# Varying an antibody Fv against ribosomal protein bS16

Our target is small ribosomal subunit protein bS16 from Candidatus Woesebacteria: MVTIRLSRYGSKNSLFYRIVVVEKKRKQGGKPLDVIGFWNPTNDQKELKLDKLKSWVEKGASVTKAVEALVQKK

Our starting Fv, numbered sequentially along each chain: VH: QVQLQESGPGLVAPSQSLSITCTVSGFSLTTFIVNWVRQPPGKGLEWLGMIWTDGSTDYNSALKSRLSISKDNSKSQVFLKMNSLHTDDTARYYCARYIFYVFDYWGQGTTLTVSS VL: DIVLTQSPASLSASVGETVTITCRASGNVGTQLAWYQQKQGKSPQLLVYSASSLLDGVPSRFSGSGSGTQYSLKINSLQPEDFGSYYCQHDSDDPVTFGGGTKLEIK

The two are predicted to dock like this:
Amino acid sequence: MVTIRLSRYGSKNSLFYRIVVVEKKRKQGGKPLDVIGFWNPTNDQKELKLDKLKSWVEKGASVTKAVEALVQKK
Amino acid sequence: QVQLQESGPGLVAPSQSLSITCTVSGFSLTTFIVNWVRQPPGKGLEWLGMIWTDGSTDYNSALKSRLSISKDNSKSQVFLKMNSLHTDDTARYYCARYIFYVFDYWGQGTTLTVSS
Amino acid sequence: DIVLTQSPASLSASVGETVTITCRASGNVGTQLAWYQQKQGKSPQLLVYSASSLLDGVPSRFSGSGSGTQYSLKINSLQPEDFGSYYCQHDSDDPVTFGGGTKLEIK
Repeated sequence: MVTIRLSRYGSKNSLFYRIVVVEKKRKQGGKPLDVIGFWNPTNDQKELKLDKLKSWVEKGASVTKAVEALVQKK
Repeated sequence: QVQLQESGPGLVAPSQSLSITCTVSGFSLTTFIVNWVRQPPGKGLEWLGMIWTDGSTDYNSALKSRLSISKDNSKSQVFLKMNSLHTDDTARYYCARYIFYVFDYWGQGTTLTVSS
Repeated sequence: DIVLTQSPASLSASVGETVTITCRASGNVGTQLAWYQQKQGKSPQLLVYSASSLLDGVPSRFSGSGSGTQYSLKINSLQPEDFGSYYCQHDSDDPVTFGGGTKLEIK
């Protein structure tokens, strides 16, 4: 089962998120299957590789509510 | 495969109401926002409105008094209604999927002619 | 509402030429600017998103650029299939709007 979710990245004092594709069966220590974007909530700076998002969703990846909010305007 | 397909009446008399259905497949209306866009013959694109995943709507302010957008998530259908039609409402009507500030998939459109 | 003004409104060019279409926004839209191609009788198709990111499958002869209020779509070495209409579109904090369009015709 493949999920697209936010993954915290950077230091304690620098809040950054990567938008990652992960396999839910793999619990720990696993690398993401893909990194498709980022979000800096401090300045609401965000990037997304739209073709990667579309490709993973077409393959059956689920999208968390947090990622949904980023890609649907907010 | 993501698809959107519009269906409507084709020809409608002035002052009557329009109802167009957008049937979607390959994605869920609980996850993605759908927009309506029209194009009069030989003219540009005009955004009409959108329906959010939670069912709330936003409309083009110039047309808001005549527009209503709704959906049925279980049937994968989005509905556009427009009242008090004028000949100026003659156009091709599209539904399109919204993602990350853009419209990545469009239906083929359905032509509405408003004529007596 | 933010108004998008495209220039030129129409353009004649020959195969092999390079053309540039511009889109000017009445307010800052940042990187939230897209470009669509519409061939005669067809639906619009997304070419560029986030001002400069090409969708997969779009030929590399297309490029988008710009930020703030000034944006361009450049088409290098025009091909016969590139003729049609082009639209810019934004979705910033204001409602979605499209530019008036640029019709690209064969000379």

Every structure and binding outcome here comes from prediction, and nothing has been measured.

## 1. Light-chain Y49T

We begin with light-chain Y49T, which is predicted to be harmful. In the starting design, our incumbent, this framework tyrosine rests against target L50 and hydrogen-bonds to its backbone. With threonine, the model cannot place the antibody reliably. Threonine has a hydroxyl too, but probably lacks the reach to use it here.

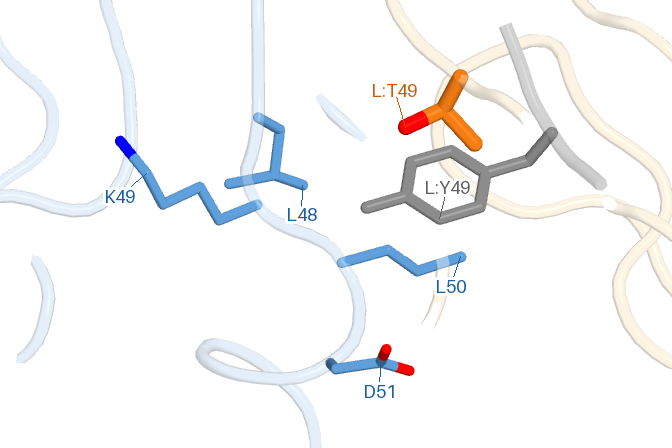
Light-chain Y49T beside target L48, K49, L50 and D51, with the old side chain gray, the new one orange and the target's residues blue. Dashes in these pictures mark polar contacts in a single prediction; the discussion ignores those that don't recur across predictions.

## 2. Light-chain L55F

Light-chain L55F, in CDR-L2, gives a poorer predicted binder. The leucine lies against target D51, while the phenylalanine variant has no dependable docked structure. The ring may be too bulky or rigid for this spot, though we cannot point to a clash.

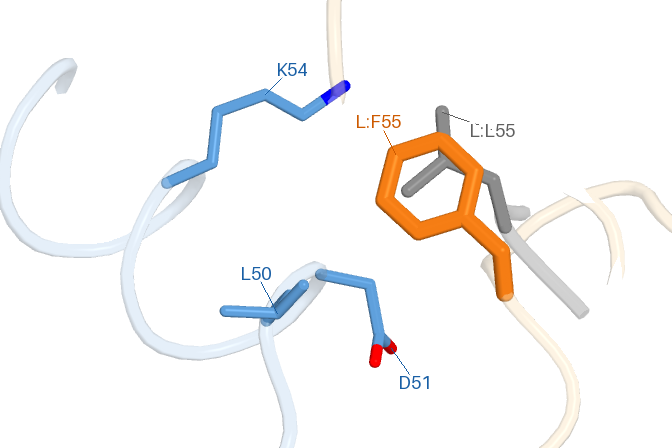
Light-chain L55F with target L50, D51 and K54.

## 3. Heavy-chain Y98F and D104N, light-chain L54S and D56L

This variant combines heavy-chain Y98F and D104N with light-chain L54S and D56L, and the set is predicted to be harmful. In the incumbent's CDR-H3, Y98 lies against target Q72 and K73, and D104 against target K54. In CDR-L2, L54 only grazes target D51, while D56 touches it and hydrogen-bonds to it through the backbone.

The variant's placement is uncertain. Removing a negative charge beside a lysine could be costly, but we cannot separate that from the other swaps.

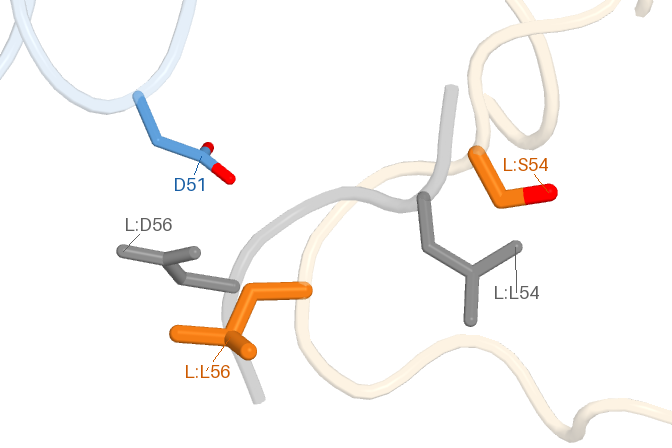
Light-chain D56L and L54S with target D51.

## 4. Heavy-chain F100H

With heavy-chain F100H, we get a poorer predicted binder. This CDR-H3 phenylalanine contacts K46, E47 and L48 on a target strand, plus V71 on a target helix, with which it also shares a backbone-to-backbone hydrogen bond. The histidine variant yields no trustworthy complex. Its smaller, more polar ring is presumably a weak match for the leucine, the valine and the carbon stretches of the charged side chains.

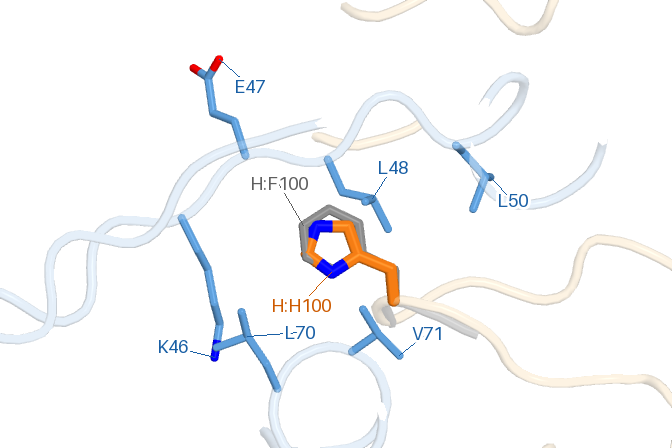
Heavy-chain F100H among target K46, E47, L48, L50, L70 and V71.

## 5. Heavy-chain I33L, F100L, Y101W and D104Q

Now we make heavy-chain I33L, F100L, Y101W and D104Q together, a combination predicted to be harmful. I33, in CDR-H1, normally touches target Q72 and hydrogen-bonds to it through the backbone. Y101 both leans on and hydrogen-bonds to target K46.

The variant gives up that tyrosine's hydroxyl, the ring at 100 and the charge beside target K54. Any of these might matter, and the modelled complex is too uncertain to tell us which.

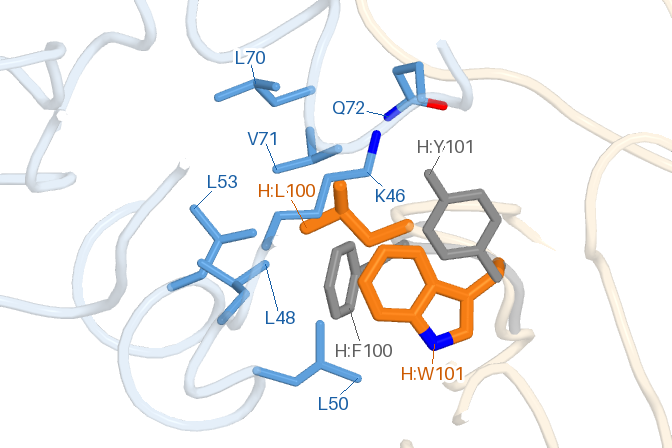
Heavy-chain F100L and Y101W, with the variant laid onto the earlier design's pose, near target K46, L48, L50, L53, L70, V71 and Q72.

## 6. Heavy-chain T31V, I33V, Y98D and F100M

Heavy-chain T31V, I33V, Y98D and F100M make a poorer predicted binder. In the incumbent, T31 merely brushes target E68 and Q72, while I33, Y98 and F100 line the target stretch from V71 to K73. No clear binding arrangement emerges after the swaps. Losing aromatic surface in CDR-H3 is a plausible cause, but no swap is tested alone here.

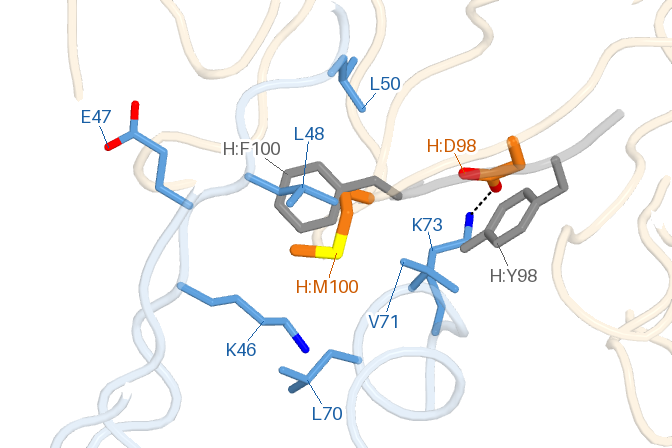
Heavy-chain F100M and Y98D with target K46, E47, L48, L50, L70, V71 and K73.

## 7. Heavy-chain Y98N, Y101H and D104E, light-chain Y49R

Next come heavy-chain Y98N, Y101H and D104E with light-chain Y49R, jointly predicted to be harmful. The outgoing tyrosines cover target Q72 and K73, K46, and L50, respectively. Their replacements are more polar, and the model no longer settles on a complex. Lost packing may explain it. D104E keeps the charge beside target K54, but its own effect is hidden.

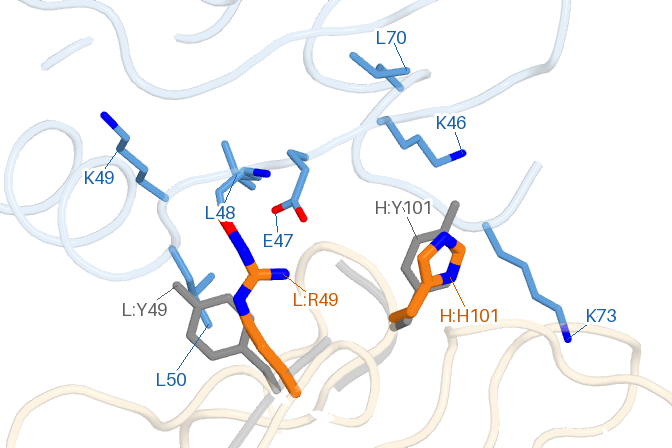
Light-chain Y49R and heavy-chain Y101H with target K46, E47, L48, K49, L50, L70 and K73.

## 8. Light-chain D56N

On its own, light-chain D56N is predicted to be harmless, with no clear gain. The aspartate sits close to target D51, negative beside negative. Asparagine removes that pairing and keeps both the packing and the backbone hydrogen bond. We might infer that the repulsion costs little, perhaps because water screens it. The incumbent keeps its aspartate.

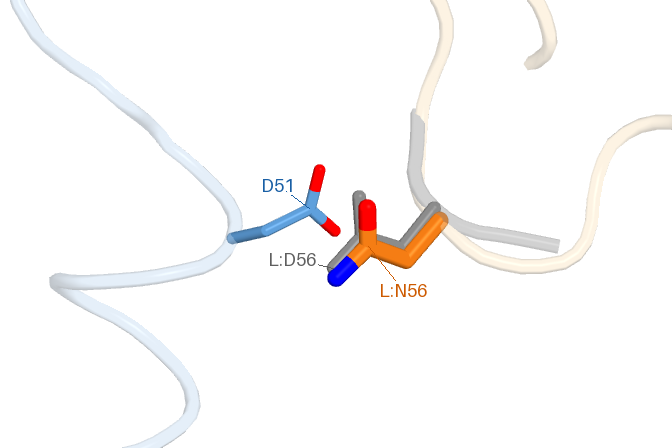
Light-chain D56N next to target D51.

## 9. Heavy-chain F100L

Here heavy-chain F100L appears alone, and the variant is a poorer predicted binder. Where phenylalanine spans target K46, E47, L48 and V71, leucine leaves the docking unresolved. Take this together with histidine: neither a small ring nor a hydrophobic chain seems sufficient. The site probably wants a broad, largely nonpolar aromatic face.

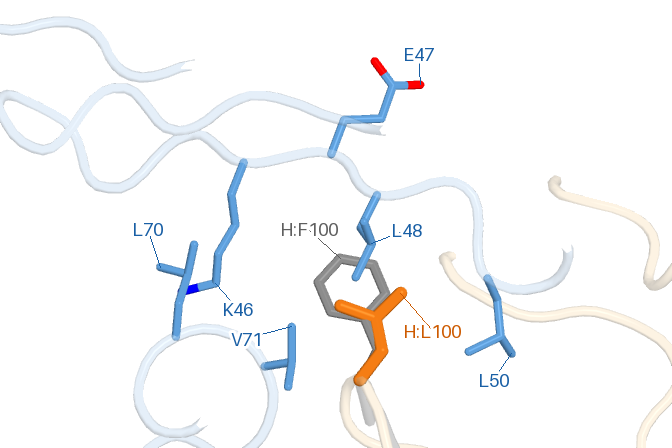
Heavy-chain F100L among target K46, E47, L48, L50, L70 and V71.

## 10. Heavy-chain I33D

The swap heavy-chain I33D is predicted to be harmful. Isoleucine sits against target Q72, and with aspartate we have no credible pose to inspect. The original hydrogen bond uses the antibody's backbone, which aspartate also supplies. So the likelier trouble is the side chain, which may put a charge where it is poorly solvated.

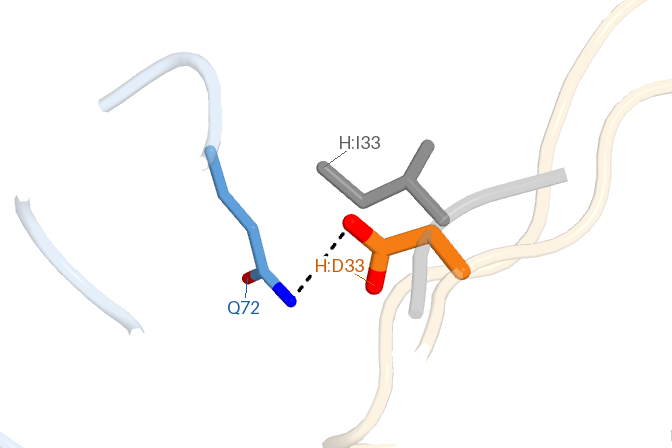
Heavy-chain I33D beside target Q72.

## 11. Heavy-chain F32L

Heavy-chain F32L, in CDR-H1, leaves predicted binding about unchanged. Phenylalanine only skims target Q72, whereas leucine settles against target V57.

Other heavy-chain contacts shift too. V2 now touches target E58, R97 forms a salt bridge with it, and S56 hydrogen-bonds to target K74. Meanwhile F100 loses touch with target E47, and Y105 loses its hydrogen bond to target E58. The gains and losses seem to cancel, and the swap is not kept.

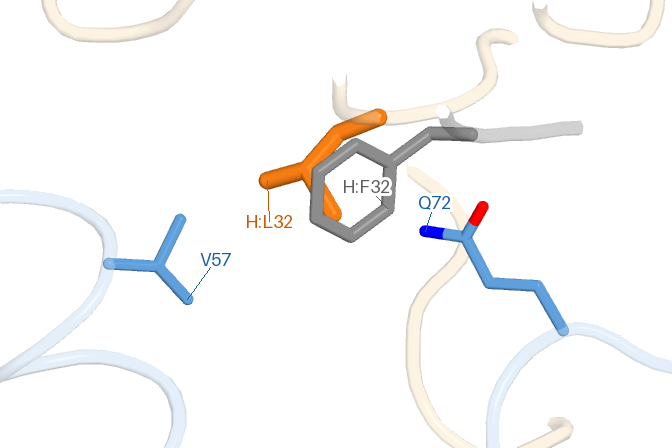
Heavy-chain F32L with target V57 and Q72.

## 12. Light-chain Y49A

A variant carrying light-chain Y49A is a poorer predicted binder. Alanine has neither the ring that covers target L50 nor the hydroxyl that reaches its backbone, and the complex becomes uncertain. As with threonine, the likely problem is a side chain too short for the job. We cannot say whether ring or hydroxyl matters more.

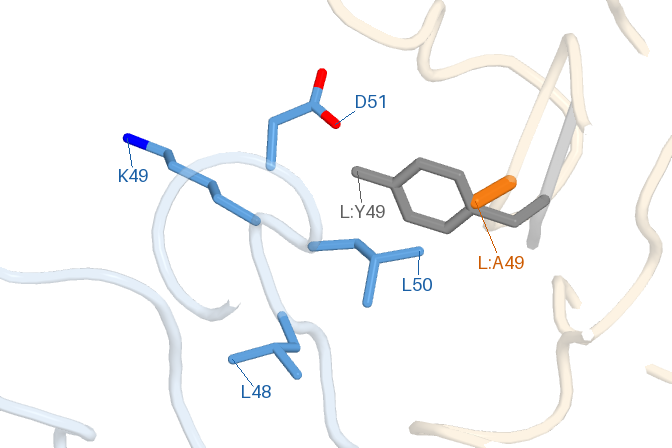
Light-chain Y49A beside target L48, K49, L50 and D51.

## 13. Heavy-chain W52Y

Heavy-chain W52Y, in CDR-H2, gives a far better predicted binder. Tryptophan contacts target K73, while tyrosine lies against both K73 and K74, at the target's C-terminal tail. A slimmer ring with a polar tip may fit more easily along these lysines, although so modest a change in contacts does not fully explain so large a gain. This variant becomes the incumbent.

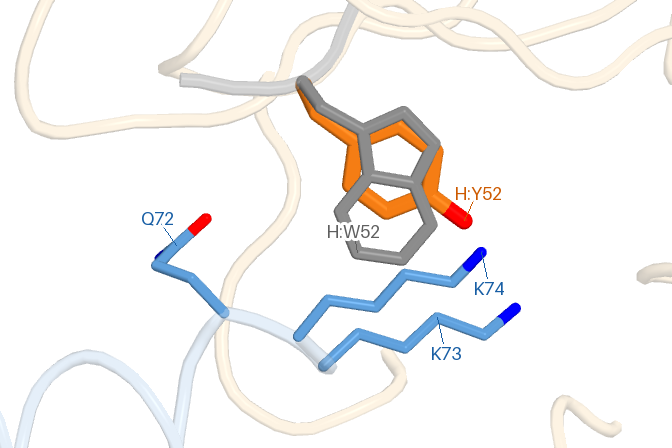
Heavy-chain W52Y with target Q72, K73 and K74.

## 14. Heavy-chain F32Y

On top of W52Y we add heavy-chain F32Y, and it is predicted to be helpful. Phenylalanine grazes target Q72, and tyrosine grazes both Q72 and V57. The added hydroxyl may suit a partly exposed edge, but these faint contacts do not account for the improvement. The incumbent now carries both swaps.

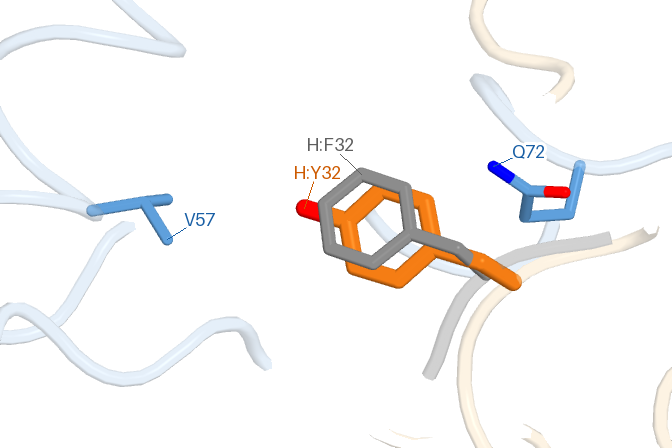
Heavy-chain F32Y with target V57 and Q72.

## 15. Heavy-chain T31K, I33N, S56D and F100W

Together, heavy-chain T31K, I33N, S56D and F100W produce a better predicted binder. Where T31 only brushed target E68, K31 forms a salt bridge with it. N33 no longer touches target K73 as I33 did, but keeps the packing and backbone hydrogen bond with target Q72, and adds a bond from its side chain to that residue's backbone. Its neutral amide may succeed where aspartate's charge is unwelcome.

W100 retains the incumbent's contacts with target K46, E47 and L48 and the backbone bond to V71, and also lies against L70 and V71. That fits our idea of a broad aromatic face. Heavy-chain position 56 makes no lasting target contact as either serine or aspartate. Nearby, heavy-chain Y32 settles onto target Q72, while Y52 leaves target K73.

The credit belongs to the set, since no swap is isolated, and we carry all of them forward.

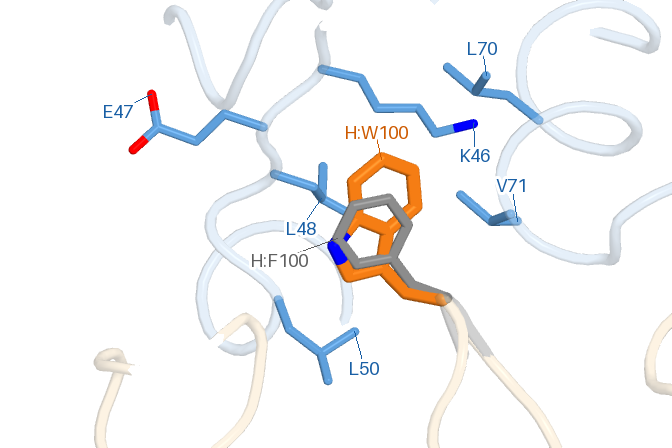
Heavy-chain F100W among target K46, E47, L48, L50, L70 and V71.

## What this target wants

The best design carries heavy-chain T31K, F32Y, I33N, W52Y, S56D and F100W, with the light chain unchanged. It is a far better predicted binder than the start, with a confidently modelled interface.

Its sequence: VH: QVQLQESGPGLVAPSQSLSITCTVSGFSLTKYNVNWVRQPPGKGLEWLGMIYTDGDTDYNSALKSRLSISKDNSKSQVFLKMNSLHTDDTARYYCARYIWYVFDYWGQGTTLTVSS VL: DIVLTQSPASLSASVGETVTITCRASGNVGTQLAWYQQKQGKSPQLLVYSASSLLDGVPSRFSGSGSGTQYSLKINSLQPEDFGSYYCQHDSDDPVTFGGGTKLEIK

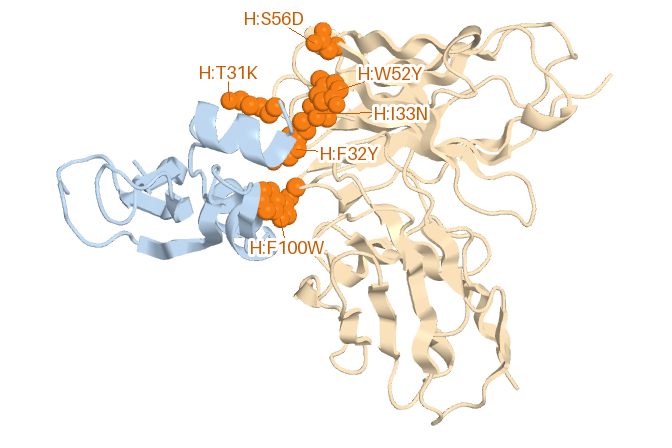
The whole final complex, with the target pale blue, the binder pale orange and the side chains that differ from the start shown as orange spheres.

At the center, the predictions favor a large aromatic at heavy-chain 100, spanning target K46 to L48, L70 and V71. Beside it, heavy-chain I99 covers target L50, L53 and V71, and light-chain Y49 supplies a ring and hydroxyl for target L50. Heavy-chain Y98 and Y101 hold target Q72, K73 and K46, though neither is varied alone.

Around that core, the favored design pairs opposite charges: heavy-chain K31 with target E68, heavy-chain D104 with target K54, and light-chain D91 with target K73. It meets target Q72 with a neutral amide at heavy-chain 33. Tyrosine is favored at heavy-chain 32 and 52, even though Y52 keeps no steady target contact in the final model.

The predictions argue against histidine or leucine at heavy-chain 100, aspartate at heavy-chain 33, short side chains at light-chain 49 and phenylalanine at light-chain 55. Neutralizing light-chain D56, despite the like charge of target D51, brings no clear predicted benefit.